# Designing a minibinder against an AbiV family protein

The target is an AbiV family abortive infection protein from Bacillales.

Target sequence: MIRSLFEMHWQYYVSIESMLRKTNQYVTHSNKNKAVYSDEFASIILLSCSELDSLLKQLCINYNVQSKGSYFNMKDYAPLIEKYSLNDFGLSTDIRVMNDNGILLFPFKDIDATKPYANLKWWKDYQSIKHDRIKNVTKGNLLNAISSVAAQFTILWSLTEFIDESQGREYIRKNYWSDYWIPVV

Starting binder: GFSEKEIFKIRRRYRIYRDYLEYRDDRYYRYNPGSRYYRYYRYYRGYPGDFEEIRRLYRAILAAEAA

Computed backbone of the complex, before any changes:
Amino acid sequence: MIRSLFEMHWQYYVSIESMLRKTNQYVTHSNKNKAVYSDEFASIILLSCSELDSLLKQLCINYNVQSKGSYFNMKDYAPLIEKYSLNDFGLSTDIRVMNDNGILLFPFKDIDATKPYANLKWWKDYQSIKHDRIKNVTKGNLLNAISSVAAQFTILWSLTEFIDESQGREYIRKNYWSDYWIPVV
Amino acid sequence: GFSEKEIFKIRRRYRIYRDYLEYRDDRYYRYNPGSRYYRYYRYYRGYPGDFEEIRRLYRAILAAEAA
């Protein structure tokens, strides 16, 4: 039931993406502002990564991928991400500032199941914020927020390839569009 | 032949190419700066050569699947 899983998660994803887009009026989404931190970025990171974890867990269950420990974590998701070459999936923000072409991201580029947090800094920083926000206030930054939301979009956009044409794949592509991301060729 | 990883990567790139083609062939979207497809035009302006290679690879995948 890939279409229904996609649709349920897409609705909430759009809300999270909207939260991110709205921060641009306060902190311009540019390469020069990646380290700017705020409680709003921390909130986006927490919502985005929590939703991403739920989505990836359900995908693992659907594909009979088992957790290696007591809980699913990013290390368990990594083989699925690598199998479909999602480590090479790039996204650019569609925000242009002067001659800046936006922020280019490959949220799963460095994924490595053999390393802590699957070698994903934004996932490590999410875990840090989740466990002690006050001690980790500067990790609630623009780069981590956009990386988290980019990772969500990477999974959701790619998931539509598994919806049969008879099950409305073209309708999904037309009606479930990002106002923030441009997939990179 | 192509590995599963390569096939998915080529299919992904072809999908982005098709989204660009929909913009290019739809005059309304090309001249409407607020449209979602106009964003693809702004981003991919000047790179049509890569799209030809993407088309070629995609056709090769389809030919291999039909065999």
């Amino acid at each position: 039931m890939i279409r229904s899983l996609f649709e349920m998660h897409w609705q909430y994803y759009v809300s999270i993406e909207s939260m991110l887009r709205k921060t641009n009026q306060y902190v311009t989404h540019s390469n020069k502002n990646k380290a700017v931190y705020s409680d709003e970025f921390a909130s986006i990171i927490l919502l985005s990564c929590s939703e991403l974890d739920s989505l990836l867990k359900q995908l693992c269950i659907n594909y009979n991928v088992q957790s290696k420990g007591s809980y699913f974590n990013m290390k368990d998701y990594a083989p699925l991400i690598e199998k479909y070459s999602l480590n090479d999936f790039g996204l650019s923000t569609d925000i242009r500032v002067m001659n800046d072409n936006g922020i280019l991201l490959f949220p799963f580029k460095d994924i490595d199941a053999t390393k802590p947090y699957a070698n994903l800094k934004w996932w490590k920083d999410y875990q840090s914020i989740k466990h002690d926000r006050i001690k980790n206030v500067t990790k609630g930054n623009l780069l981590n927020a956009i990386s988290s939301v980019a990772a969500q979009f990477t999974i959701l956009w790619s998931l539509t390839e598994f919806i049969d044409e008879s099950q409305g794949r073209e309708y999904i592509r037309k009606n479930y569009w990002s106002d923030y991301w441009i997939p990179v060729v | 032949g192509f590995s599963e990883k390569e096939i998915f990567k080529i299919r992904r790139r072809y999908r982005i190419y098709r989204d660009y083609l929909e913009y290019r062939d739809d005059r309304y979207y090309r001249y409407n700066p607020g449209s979602r497809y106009y964003r693809y035009y702004r981003y991919y302006r000047g790179y049509p050569g890569d799209f030809e290679e993407i088309r070629r690879l995609y056709r090769a995948i389809l030919a291999a699947e039909a065999a």

All structures and binding effects described here are computed predictions, not experimental findings.

## Arg13Gln

With Arg13Gln, the binder is expected to bind more tightly. In helix 1, Arg13 rests against target Val185, whereas glutamine only grazes it. The contacts do not explain the gain, though removing a charge beside a nonpolar residue may help. This variant becomes the parent.

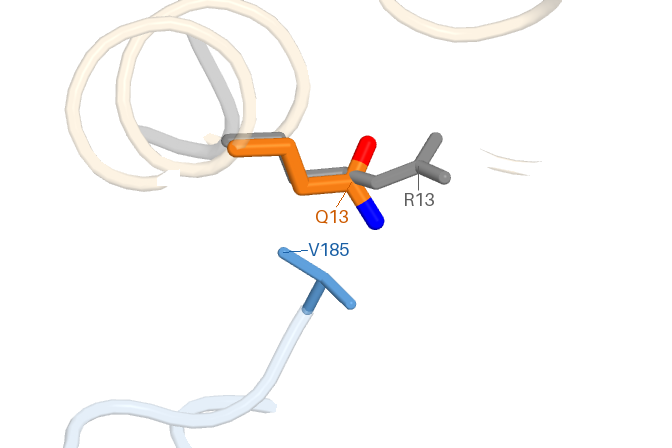
Arg13Gln beside target Val185, with the old side chain gray, the new one orange and target residues blue. The close-ups each come from a single predicted structure, whose polar contacts are dashed; some don't hold up in repeat predictions, and the text doesn't count them.

## Glu4Asn + Arg12Leu + Gln13Phe + Tyr44Phe

Predicted affinity after these mutations is greatly reduced, and no reliable complex emerges. In the parent, Glu4 and Gln13 make only marginal contact, while Tyr44 hydrogen-bonds to the target backbone at Pro183 and Val185. Arg12 bonds to the backbone of target Ser85 and lies against Phe89 and Trp157. Leucine cannot supply that side-chain hydrogen bond, but no mutation is isolated here. The parent stays.

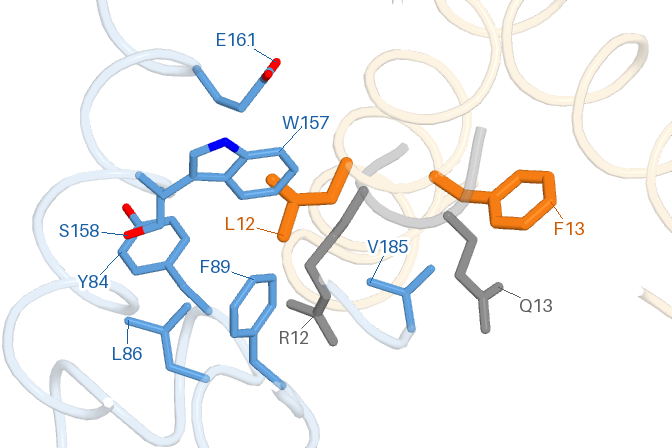
Arg12Leu and Gln13Phe, with target residues including Phe89, Trp157 and Val185.

## Arg36Pro + Tyr37Leu + Tyr47Lys + Ile54Val

As far as predicted binding goes, this combination is roughly neutral. Loop residue 36 loses its contacts with target Arg173 and Lys174 but still meets Trp177, which Leu37 now touches too. Positions 47 and 54 both let go of target Val185. Gains and losses may cancel, and the mutations are not kept.

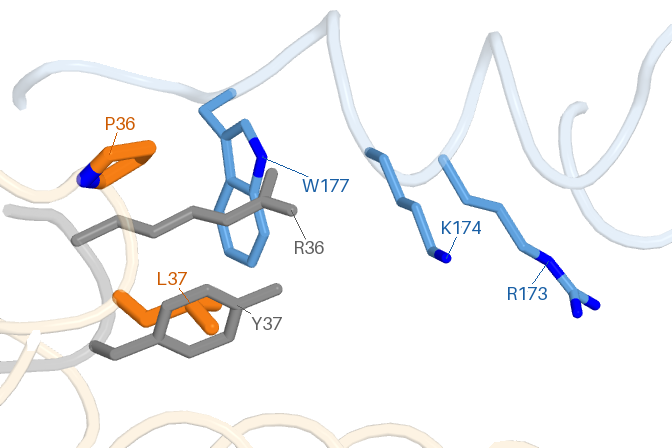
Arg36Pro and Tyr37Leu near target Arg173, Lys174 and Trp177.

## Arg12Glu

Introduce Arg12Glu and the result is a steep decline in predicted binding, with no dependable placement of the binder. Glutamate cannot donate arginine's hydrogen bond to the backbone of target Ser85, and it brings negative charge near target Asp88 and Glu161. Either could contribute. Arg12 stays.

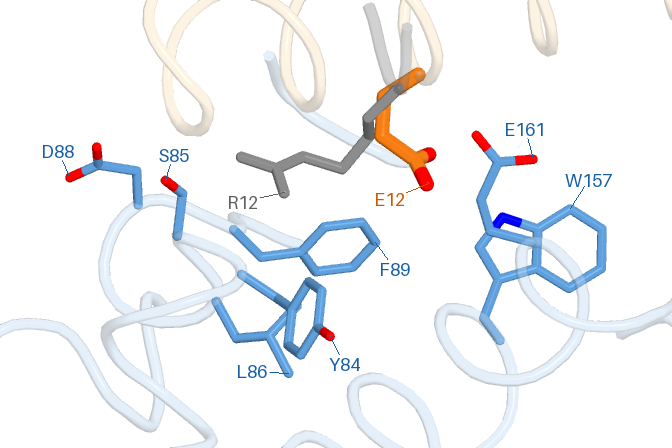
Arg12Glu among target residues including Ser85, Asp88, Phe89, Trp157 and Glu161.

## Phe8Leu + Arg12Lys + Arg15Gln + Phe51Trp

According to the prediction, this variant binds far worse than the parent, and its position on the target is uncertain. Phe8 had lain against target Tyr84 and Phe162, and Phe51 against Val185. Arg15 had formed a salt bridge with target Glu161 and hydrogen bonds with Thr160 and the Trp157 backbone. Glutamine lacks the charge for that bridge, and Lys12 lacks arginine's flat guanidinium group. Blame cannot be apportioned, and the set is dropped.

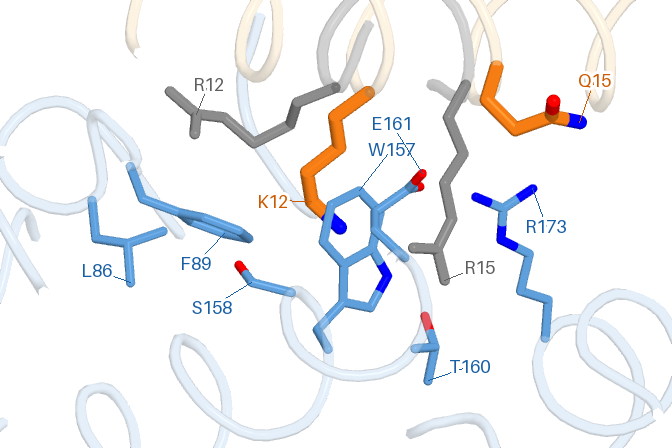
Arg15Gln and Arg12Lys laid onto the parent's pose, near target Phe89, Trp157, Thr160 and Glu161.

## Arg12Lys + Arg39Pro + Arg42Leu + Tyr44Asp

With these mutations, the binder is expected to bind much less tightly, and the model settles on no convincing arrangement. Besides changing Arg12, the set alters helix 2, where Arg39 contacts target Asp94 and Asp179, Arg42 pairs with Asp94, and Tyr44 meets Pro183 and Val185. Positive charge facing an acidic patch is removed, and proline may distort the helix, so lysine alone cannot be faulted. The parent is retained.

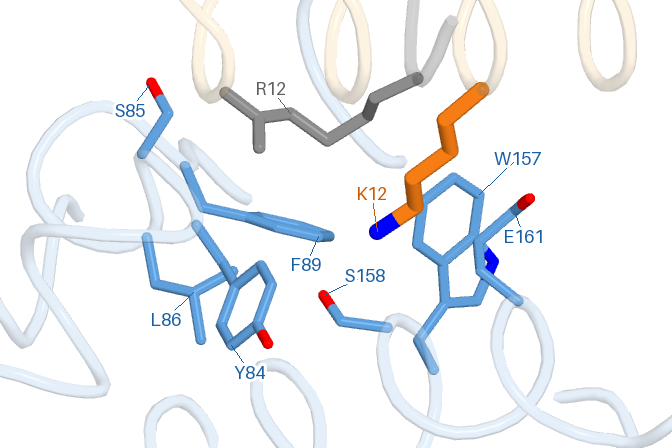
Arg12Lys laid onto the parent's pose, near target Ser85, Phe89 and Trp157.

## Gly34Asp + Pro48Glu + Asp50Leu

Modelled affinity after these mutations is improved. None of the original residues holds a steady target contact, and neither does loop residue Asp34 or helix 3 residue Glu48. Leu50, however, reaches target Val185. Elsewhere, Tyr43 loses target Val184 and Tyr44 its hydrogen bond to Val185. Leucine suits a valine neighbor better than aspartate does, a plausible but unisolated source of the gain. All three mutations are carried forward.

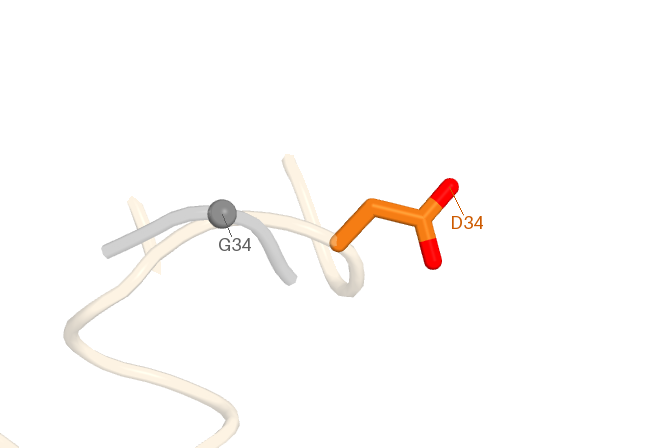
Gly34Asp, with no target residue close enough to be drawn.

## Arg36Pro + Tyr40Ile + Tyr44Asn

For predicted binding, this combination is detrimental. Pro36 keeps target Trp177 but loses arginine's hydrogen bond to the Lys174 backbone, and residue 40 shifts its contact from target Ile182 to Pro183. The smaller Asn44 still touches target Val185 but gives up Ile182 and the bond to the Pro183 backbone. A new salt bridge from binder Lys9 to target Asp88 apparently does not compensate. The parent stands.

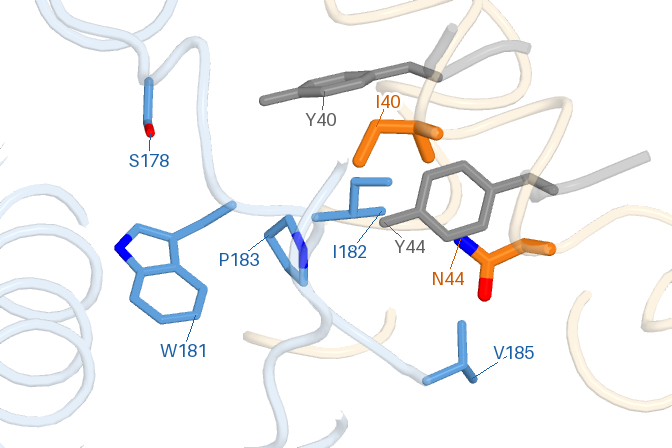
Tyr44Asn and Tyr40Ile beside target Ile182, Pro183 and Val185.

## Ser35His + Arg36Pro + Tyr40Ile + Arg55Glu

Introduce this set and predicted binding improves. Pro36 now sits against target Lys174 and Trp177, and Ile40 against Pro183. Positions 35 and 55 have no steady target contact before or after. Binder Glu22 and Tyr37 also engage target Lys174, while Gln13 gains Val185 and Tyr47 loses it.

The previous variant shares Pro36 and Ile40, so the different outcome may reflect keeping Tyr44, indirect effects of His35 and Glu55, or both. This variant becomes the parent.

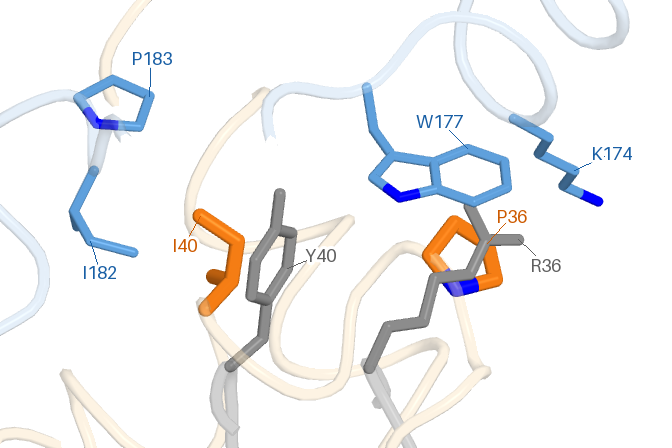
Arg36Pro and Tyr40Ile near target Lys174, Trp177, Ile182 and Pro183, with the old binder laid onto the new pose.

## Arg12Met

The Arg12Met variant is predicted to bind far worse than the parent. Methionine retains the contacts with target Phe89 and Trp157 and adds Ser158 and Glu161, but loses the hydrogen bond to the Ser85 backbone. Binder Tyr37 and Ile40 also lose contacts. Nonpolar bulk seems a poor substitute for a side chain that can both lie against aromatic rings and donate hydrogen bonds. Arg12 is kept.

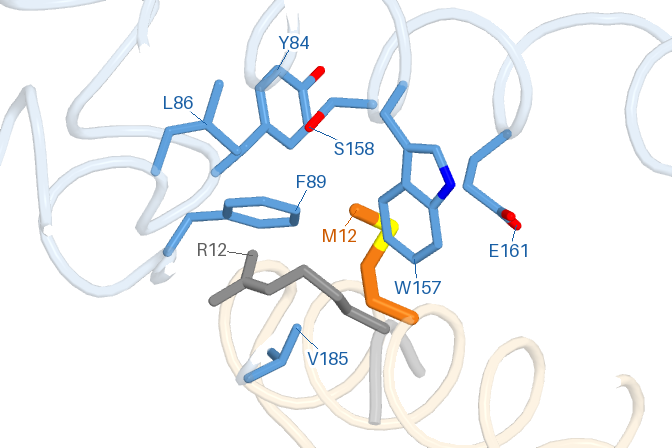
Arg12Met among target residues including Phe89, Trp157, Ser158 and Glu161.

## Tyr44His

With Tyr44His, tighter binding is expected. Histidine preserves the contact with target Val185 and the hydrogen bond to its backbone, though not the bond to Pro183. Binder Tyr47 regains Val185, Glu4 meets target Lys83, and binder Arg18 no longer sits close to the like-charged target Arg173. A smaller ring that still forms hydrogen bonds may let the binder seat better. His44 is carried forward.

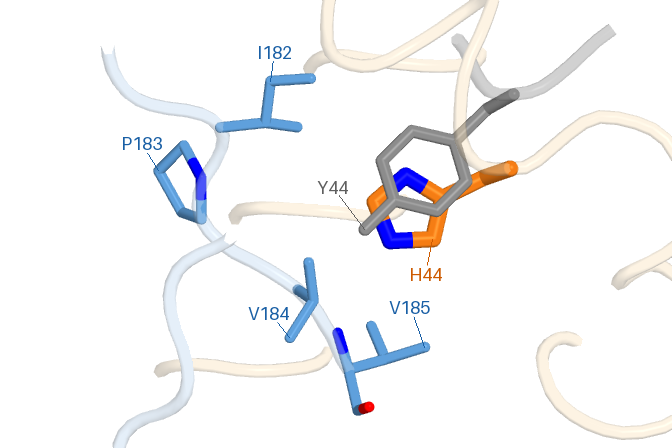
Tyr44His beside target Ile182, Pro183, Val184 and Val185.

## Phe8Tyr + Lys9Arg + Arg39Asp + Ile40Val

Computed affinity after these mutations is sharply reduced. Tyr8 still meets target Tyr84 and Phe162, and Arg9 keeps the salt bridge to Asp88. Asp39, however, loses arginine's contacts with target Asp94, Asp179 and Ile182, and Val40 meets Val184 in place of Pro183. The binder shifts, breaking the salt bridge from Glu22 to target Lys174. Charge reversal beside the target's aspartates is the likeliest cause, though it is not tested alone. The set is discarded.

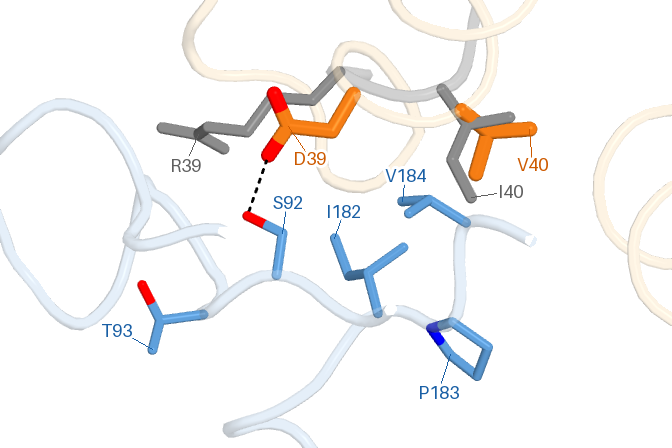
Arg39Asp and Ile40Val near target Ser92, Ile182, Pro183 and Val184, with the old binder laid onto the new pose.

## Glu4Asp + Arg12Met + Gln13His

In terms of predicted binding, this trio is detrimental. The shorter Asp4 loses the salt bridge to target Lys83. Met12 again touches target Phe89 and Trp157 without bonding to Ser85, while His13 keeps the Val185 contact. The decline is milder than for Arg12Met alone, but the parent differs too, so no rescue can be assigned to the other mutations. None is kept.

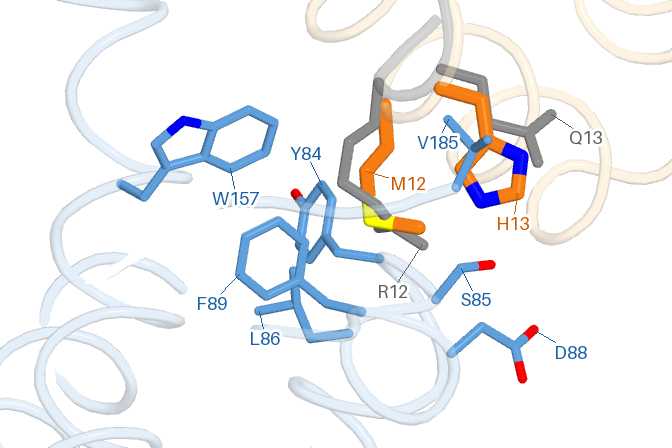
Arg12Met and Gln13His, with target residues including Ser85, Phe89, Trp157 and Val185.

## Pro36Ile

Introduce Pro36Ile and predicted binding declines. Isoleucine keeps target Trp177 and reaches Trp157 and Pro183, but leaves Lys174. Meanwhile binder Arg12 loses its contact with Trp157, and Lys5 its hydrogen bond to target Asn87. The larger side chain may disturb the seating of helix 1, or the loop may miss proline's rigidity. Pro36 remains.

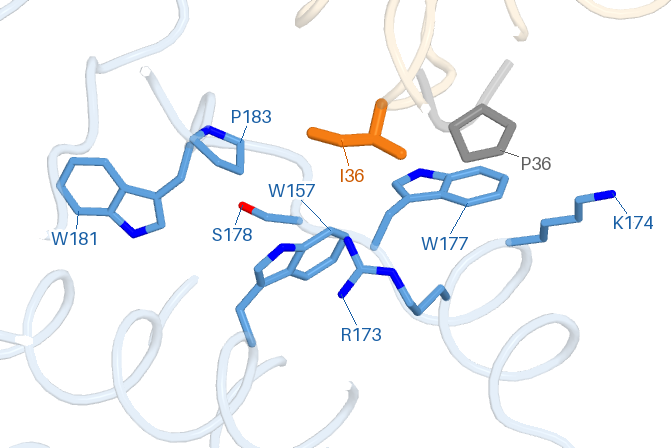
Pro36Ile near target Trp157, Lys174, Trp177 and Pro183.

## Gln13Tyr

According to the prediction, the Gln13Tyr variant binds about as well as the parent. Tyrosine touches target Val185 as glutamine does, and binder His44 trades its packing on Val185 for Val184. The ring finds no additional partner, which fits the unchanged outcome. Gln13 stays.

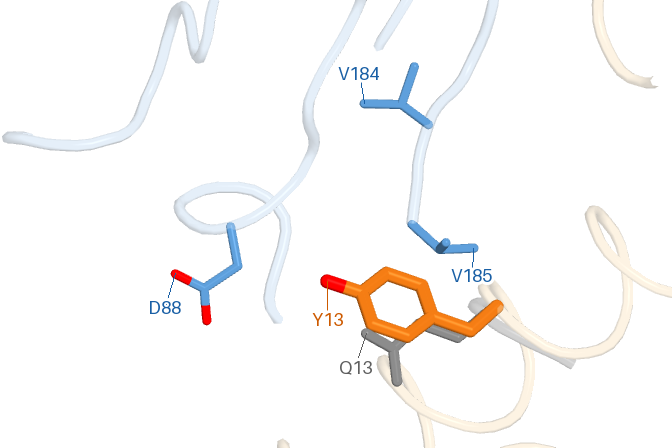
Gln13Tyr near target Asp88, Val184 and Val185.

## Tyr43Asp

With Tyr43Asp, the binder is expected to bind much less tightly. Tyr43, in helix 2, lies against target Ser92, Ile182 and Val184, whereas aspartate holds no steady contact. The binder shifts, losing its interactions with target Lys83, Asn87 and Lys174. A short, charged side chain appears unable to cover this largely nonpolar surface. The parent is unchanged.

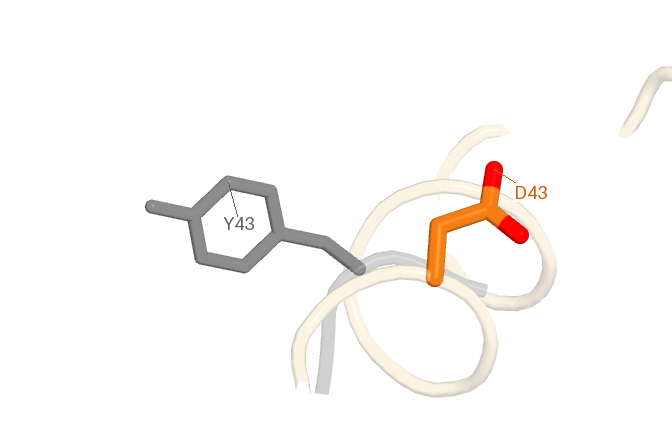
Tyr43Asp with the old binder laid onto the new pose and no target residue close enough to be drawn.

## Tyr43Phe

Predicted affinity after Tyr43Phe is essentially unchanged. Phenylalanine keeps the contacts with target Ser92, Ile182 and Val184, although binder Lys5 loses its bond to target Asn87. Set beside the aspartate result, this suggests that the ring matters and the hydroxyl is dispensable. The parent keeps Tyr43.

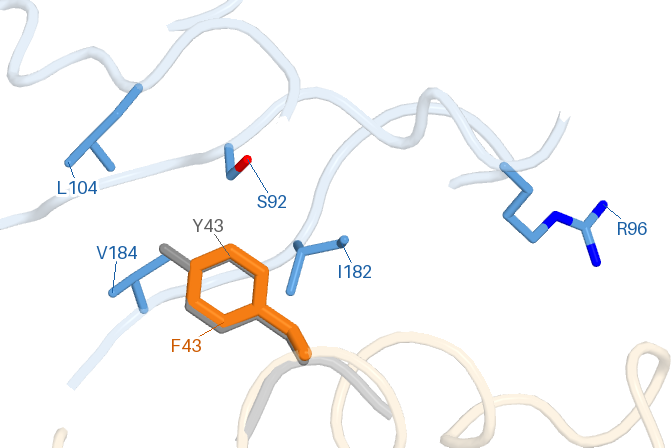
Tyr43Phe among target Ser92, Arg96, Leu104, Ile182 and Val184.

## The resulting binder

The best design is the Tyr44His variant, which also carries Arg13Gln, Gly34Asp, Ser35His, Arg36Pro, Tyr40Ile, Pro48Glu, Asp50Leu and Arg55Glu. It is predicted to bind far better than the starting binder, through a confidently modelled interface.

Final binder: GFSEKEIFKIRRQYRIYRDYLEYRDDRYYRYNPDHPYYRIYRYHRGYEGLFEEIERLYRAILAAEAA

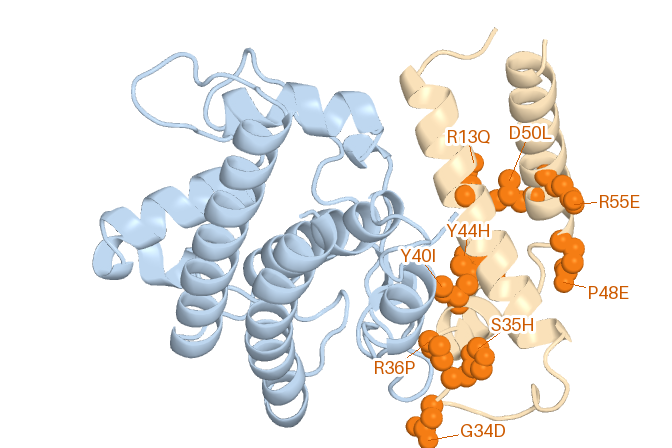
The final complex, with the target pale blue, the binder pale orange and side chains that differ from the start as orange spheres.

## What the target asks of a binder

The predictions most clearly favor arginine at binder position 12, bonding to the backbone of target Ser85 beside Phe89 and Trp157, and an aromatic ring at 43, covering target Ser92, Ile182 and Val184. As single changes, histidine is preferred to tyrosine at 44, proline to isoleucine at 36, and glutamine to arginine at 13, where tyrosine serves about equally well.

Other preferences rest on contacts and combined mutations. Binder Phe8 meets target Tyr84 and Phe162, while Ile16, Tyr47, Leu50, Phe51 and Ile54 give target Val185 nonpolar surroundings. Binder Arg15, Arg39 and Lys9 pair with target Glu161, Asp94 and Asp88, respectively, and binder Glu4 and Glu22 with target Lys83 and Lys174.

The predictions argue against replacing Arg12, against aspartate at 43 and, less certainly, against negative charge at 39. Nor do they reward added nonpolar contact for its own sake: Met12 and Ile36 each touch more of the target, yet both are predicted to weaken binding.